Side-chain requirements of a minibinder against the IL-17 receptor B SEFIR domain

A surface that mixes aromatic and aliphatic side chains with charged groups poses a double problem: a binder must cover the nonpolar area without leaving polar groups buried and unpaired. The site considered here, on the SEFIR domain of mouse interleukin-17 receptor B, spreads such a mixture across helices, strands and loops. All structures and binding effects described below are inferred by computation rather than observed by experiment.

The target sequence is: LIKVLVVYPSEICFHHTVCRFTDFLQNYCRSEVILEKWQKKKIAEMGPVQWLTTQKQAADKVVFLLPSDVPTLCDSACGHNEGSARENSQDLFPLAFNLFCSDFSSQTHLHKYLVVYLGGADLKGDYNALSVCPQYHLMKDATAFHT

The starting design, a 69-residue helical minibinder, is: SNNEPLFSEKEARRIARKIFKELRKKVKETGSPYNQFVFASKFIDKYAKRPENKIKLGRILLKLLFGAH

In silico complex, binder last:
């Protein structure tokens, strides 16, 4: 059983895809997943920086989870009422990136970090430093693997 | 089903690869890669009833889905 802190950017309905991924990890991969949306009260009490630092220290892995270049769309079963408003609230992804940059500068805890792409996106702009982490791309076009 | 034996590593790899092929086909048919984990869960549950066997399949399938370098 491993503890995995998952951090993802706020995007329309991306949290549904993240939940499906994290459910798979918990149910089929013996992982305990830590998500900010499950601990909003604790984040409010501690502040987001202290919360992230605490969870990073407790976790075995910190996953930066990135969506596809194509905007994430809710499927018909998503059932969200005002998902866009909730997805536009607090976004801890930039703070987690800053924590990574601090660890990279001091060359500590680097083994914890990895990047997972759930689509075909590459790292964009300000997050290029994450390219030093192990990177895993969900096989969007699995049949192209023979070309 | 009722008295499913624990999968050997060879059996788990064979079944996980079969699931992977079915999953790739399903993703192409629906055009929605973001539902892959819902489909993956359903396919694993089709082939395994015991939690231990589901975890064996899940770990192999995860490696296949992310194309370990």
């Amino acid at each position: 059983l491993i503890k995995v802190l998952v951090v993802y950017p706020s995007e329309i309905c991306f949290h549904h895809t993240v939940c499906r991924f994290t459910d798979f990890l918990q149910n089929y991969c013996r992982s305990e997943v830590i998500l900010e949306k499950w601990q909003k009260k604790k984040i409010a009490e501690m502040g987001p920086v202290q919360w992230l630092t605490t969870q990073k220290q407790a976790a075995d892995k910190v996953v930066f989870l990135l969506p596809s270049d194509v905007p994430t769309l809710c499927d018909s079963a998503c059932g969200h009422n005002e998902g866009s408003a909730r997805e536009n609230s607090q976004d801890l992804f930039p703070l987690a990136f800053n924590l990574f940059c601090s660890d990279f500068s001091s060359q500590t805890h680097l083994h914890k970090y990895l990047v997972v792409y759930l689509g075909g996106a590459d790292l964009k702009g300000d997050y290029n430093a994450l390219s030093v982490c192990p990177q895993y791309h969900l096989m969007k076009d699995a049949t192209a693997f023979h070309t | 089903s009722n008295n499913e034996p624990l999968f050997s590593e060879k059996e788990a790899r064979r079944i996980a690869r079969k699931i992977f092929k079915e999953l790739r086909k399903k993703v192409k048919e629906t055009g929605s890669p973001y539902n892959q984990f819902v489909f993956a869960s359903k396919f694993i549950d089709k082939y395994a009833k015991r939690p231990e066997n589901k975890i064996k399949l899940g770990r192999i399938l995860l490696k296949l889905l992310f194309g370990a370098h």

Each variant is made from, and compared with, the best design so far, called the reference. Initially this is the starting design.

(1) F20V shortens binder Phe20, which rests against target Met139 from helix 1. When this substitution enters the binder, predicted affinity falls. Val20 makes no lasting contact with the target, and binder Tyr34 loses its hydrogen bond to the backbone of target Ser68. Valine is presumably too short to replace a ring lying against the polarizable methionine side chain.

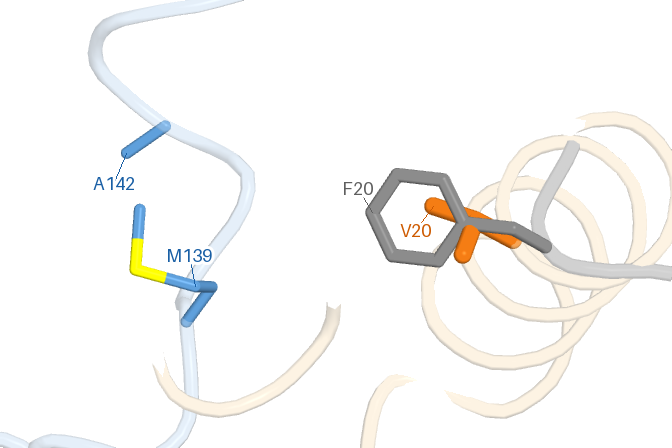
F20V near target Met139 and Ala142, with the old side chain in gray, the new one in orange and target residues in blue. Dashes in these pictures mark polar contacts in a single prediction; the text follows the consensus of the predictions, so the two can differ.

(2) K54V/R59I removes two positive charges from binder helix 3, where Lys54 touches target Tyr28 and Arg59 lies against the similarly charged target Arg30. With this pair, the binder likely ranks alongside the reference in predicted binding, and the reference stays. Val54 still meets Tyr28, while Ile59 contacts target Cys29. Either the repulsion between the arginines costs little, or its relief is offset by other effects of the pair.

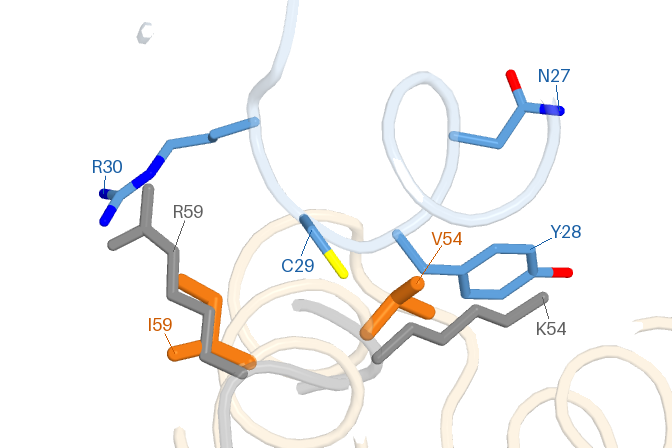
K54V/R59I beside target Asn27, Tyr28, Cys29 and Arg30.

(3) R24K alters binder Arg24 in helix 1, which touches target Ala142 and Thr143 and hydrogen bonds to the Ala142 backbone. The variant is predicted to bind about as strongly and is not retained. Lys24 lacks that bond but lies along target Met139, Ala142 and Phe145, suggesting that nonpolar contact can stand in for it.

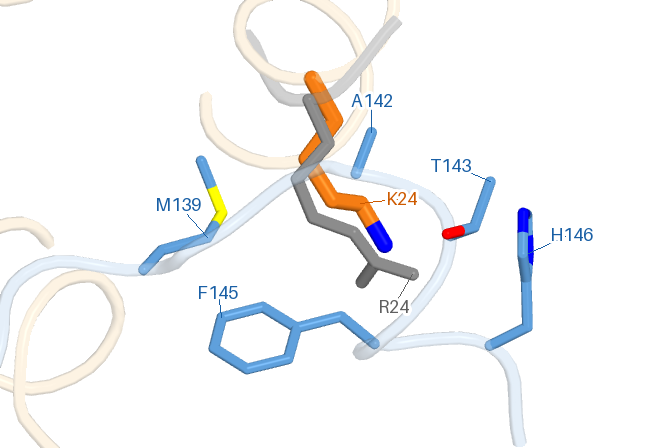
R24K with target Met139, Ala142, Thr143, Phe145 and His146.

(4) R59W replaces binder Arg59, the neighbor of target Arg30, with a large indole. This yields a binder expected to grip the target less firmly than the reference. Trp59 reaches target Ile2 and Cys29 and hydrogen bonds to the Cys29 backbone, but the binder shifts, separating its Phe37 from target Leu118 and its Val38 from target Arg20. Accommodating the bulk seems to cost more along helix 2 than it gains locally.

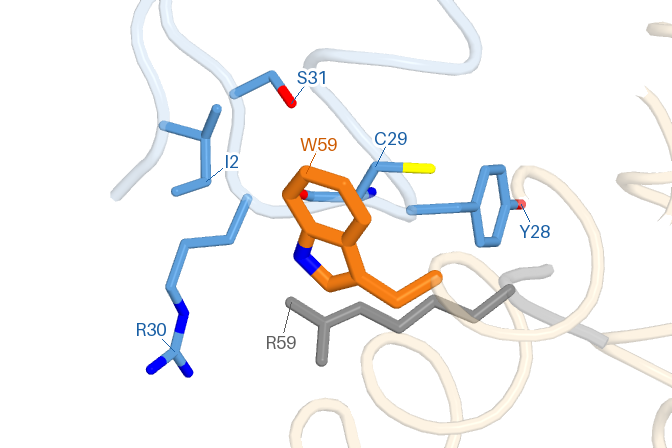
R59W among target Ile2, Tyr28, Cys29, Arg30 and Ser31.

(5) I44Y enlarges binder Ile44, which sits in helix 2 against target Phe24 and Tyr28. With tyrosine in place, computed affinity falls sharply. The complex can no longer be modelled reliably, so new contacts cannot be assigned. A plausible inference is that the space beside these two rings suits a compact aliphatic group and cannot hold a phenol.

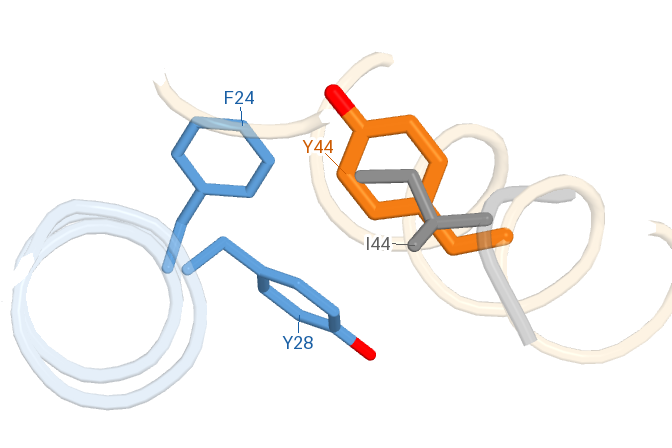
I44Y with target Phe24 and Tyr28.

(6) D45R reverses the charge of binder Asp45, a helix 2 residue hydrogen bonded to target Tyr28. The resulting binder is predicted to rank below the reference. Arg45 only grazes Tyr28, and the bond is gone. A carboxylate can accept a hydrogen bond from the phenolic hydroxyl whereas a guanidinium cannot, which probably explains the loss.

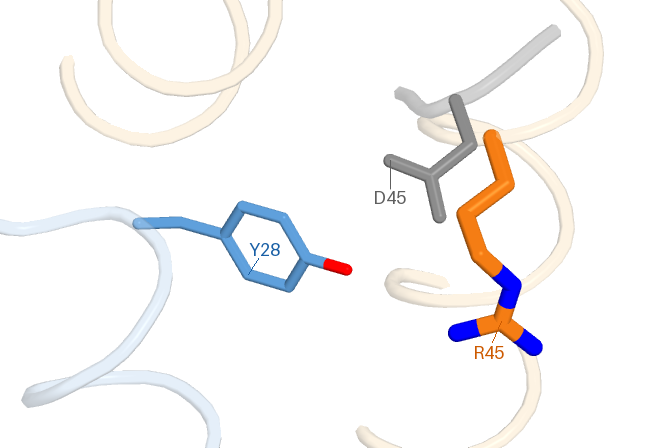
D45R next to target Tyr28.

(7) F37D puts an acid in place of binder Phe37, which extends from helix 2 to target Arg20, Phe21, Phe24, Leu118 and Leu138. The variant is predicted to bind far less strongly. Asp37 finds no stable partner, and the binder changes position. This largely hydrophobic patch probably offers too little to repay the desolvation of a carboxylate, even with Arg20 nearby.

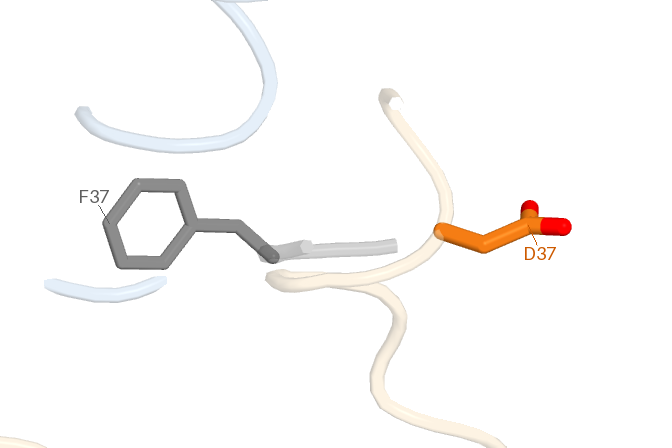
F37D, with the previous binder superimposed on the variant's pose.

(8) L65M changes binder Leu65 in helix 3, which contacts target Leu138 and shares a main-chain hydrogen bond with target Met139. It yields a binder modelled to grip slightly more firmly, and this becomes the reference. Met65 preserves both interactions, while binder Leu62 loses touch with target Leu25. A flexible, unbranched chain may fit more easily, but the contacts do not explain the gain.

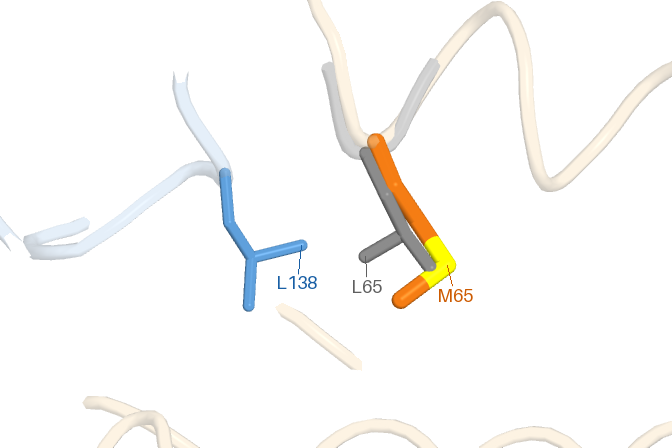
L65M beside target Leu138.

(9) K28E reverses the charge of binder Lys28 in helix 1, which touches target Ala142 in the reference. When glutamate is introduced, predicted affinity holds, and the reference is unchanged. Glu28 also touches Ala142, so the sign of the charge appears to matter little here.

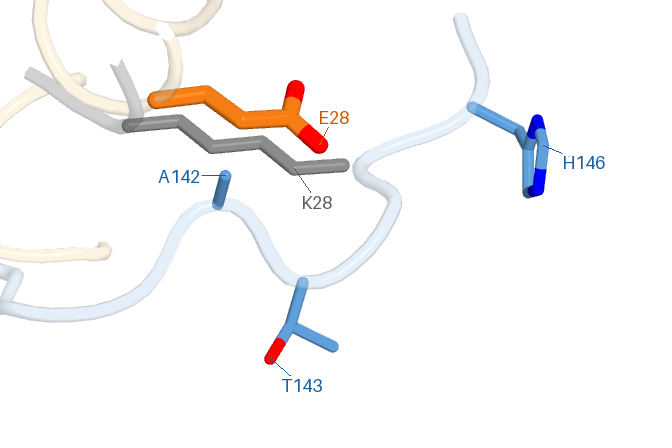
K28E near target Ala142, Thr143 and His146.

(10) R24Y places an aromatic ring at binder position 24, where arginine now lies against target Met139. With this substitution, the binder is expected to rank above the reference, and it is carried forward. Tyr24 keeps the Met139 contact. In the adjoining binder loop, Pro33 gains target Val70 and Leu118, and Tyr34 gains target Phe14, although some other contacts lapse. Since lysine brings no comparable gain, the ring may suit methionine better than a flexible cation does, and may help seat the loop.

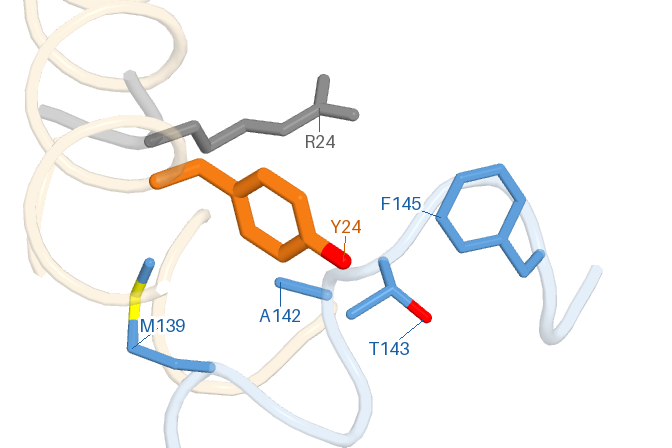
R24Y with target Met139, Ala142, Thr143 and Phe145.

(11) Y24A/Y34E removes two binder rings. Tyr24 covers target Met139, while Tyr34 nestles among target Phe14, Thr17, Pro67, Val70, Pro71, Thr72 and Leu118, hydrogen bonding to Ser68 and Val70. The variant is computed to bind less strongly. Ala24 reaches only target Ala142 and Glu34 only target Leu73, and binder Pro33 loses its hold. Lost aromatic packing and hydrogen bonds are the likely cause, but the cost cannot be divided between the substitutions.

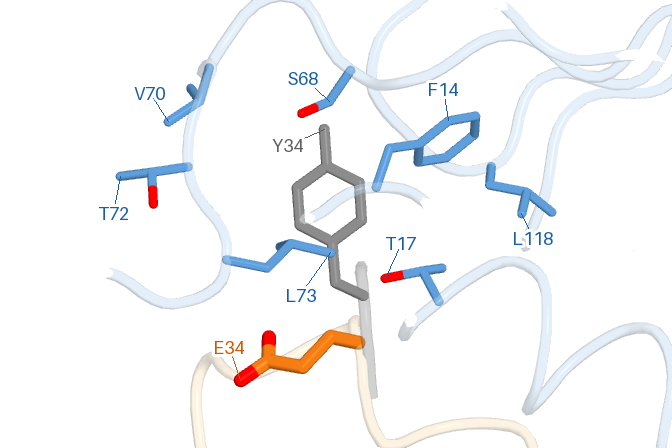
Y34E with target Phe14, Thr17, Ser68, Val70, Thr72, Leu73 and Leu118.

(12) G58I adds a branched side chain at binder Gly58, where helix 3 just brushes target Phe24, Tyr28 and Cys29. The result is a binder predicted to grip far less firmly. No dependable bound arrangement emerges. The light contact of glycine may reflect a close approach of the helix that leaves no room for isoleucine.

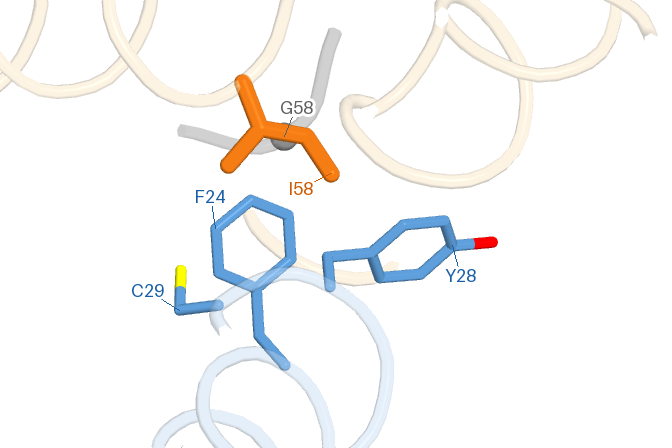
G58I facing target Phe24, Tyr28 and Cys29.

(13) G31F/Q36F adds rings at binder Gly31 in the loop, marginally in contact with target Val70, and binder Gln36 in helix 2, which skims target Leu118, Leu138 and Met139. When both are introduced, predicted affinity probably falls. Phe31 meets target Leu138 and Phe145, and Phe36 meets Leu138 and Met139, but binder Leu23, Pro33 and Tyr34 lose target Met139, Val70 and Phe14, respectively. The new rings may be displacing existing packing.

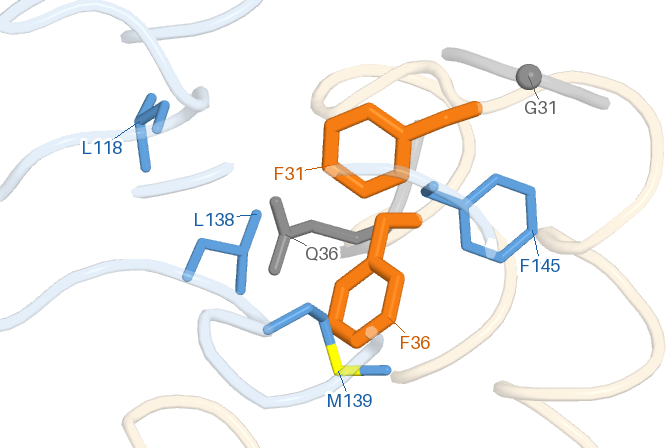
G31F/Q36F with target Leu118, Leu138, Met139 and Phe145.

(14) K28E/S41A alters binder Lys28, now at the fringe of target Phe145, and binder Ser41, which abuts target Tyr28 from helix 2. With this pair, the binder is predicted to rank alongside the reference, and neither substitution is kept. Glu28 contacts target Ala142 and Phe145, and Ala41 still meets Tyr28. As K28E alone is also neutral, the serine hydroxyl seems dispensable.

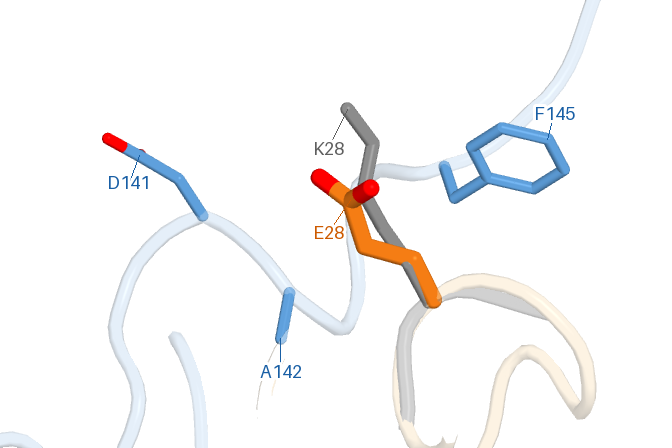
K28E near target Asp141, Ala142 and Phe145.

(15) K21R/F66A changes binder Lys21 in helix 1, which has no persistent target partner, and binder Phe66 in helix 3, which touches target Val116, Tyr136 and Leu138. The variant is predicted to bind slightly more strongly and becomes the reference. Arg21 likewise has no partner, and Ala66 retains only Tyr136. The contacts do not account for the gain, and neither substitution can be credited alone.

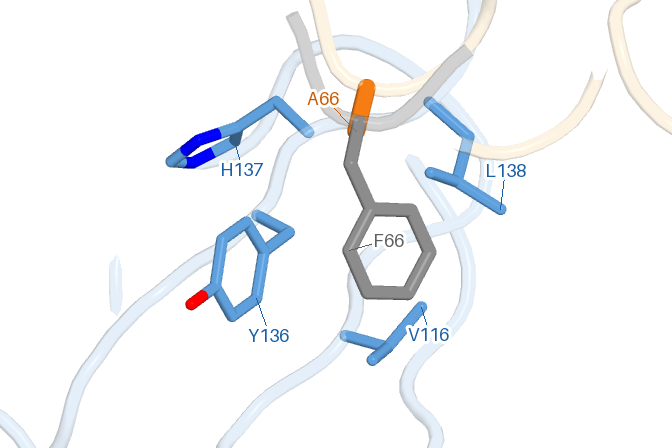
F66A beside target Val116, Tyr136, His137 and Leu138.

The best design overall carries K21R/R24Y/L65M/F66A. It ranks far above the starting design in predicted binding, and its interface is modelled with confidence.

Its sequence is: SNNEPLFSEKEARRIARKIFRELYKKVKETGSPYNQFVFASKFIDKYAKRPENKIKLGRILLKLMAGAH

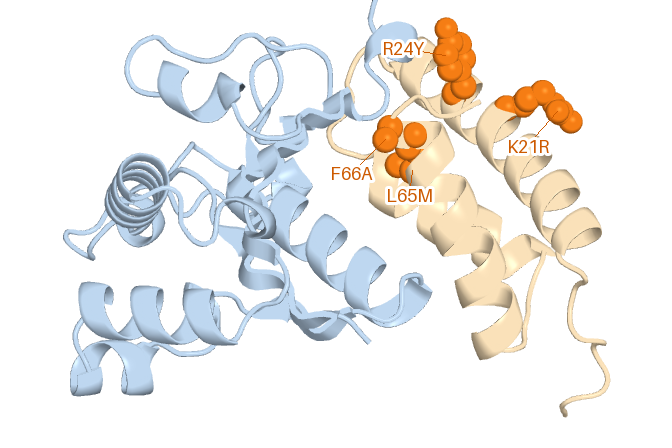
The final complex, with the target in pale blue, the binder in pale orange and side chains that differ from the start as orange spheres.

The predictions favor a binder whose helix 2 matches the hydrophobic face of the target in both size and chemistry. This means an aromatic ring at binder position 37, a compact aliphatic group at 44 against target Phe24 and Tyr28, and a hydrogen bond acceptor at 45 for Tyr28. Around target Met139, they favor rings at binder positions 20 and 24 and, slightly, methionine at 65 with its main-chain bond intact. Binder Tyr34 appears to anchor the target loop around Ser68 and Val70, although no variant isolates it.

Binder positions 21, 28, 41, 54 and 66 tolerate the substitutions examined, and 59 accepts isoleucine when paired with Val54. The predictions disfavor an acid at 37, charge reversal at 45, a short side chain at 20, added bulk at 44 or 58, tryptophan at 59 and, less certainly, paired rings at 31 and 36.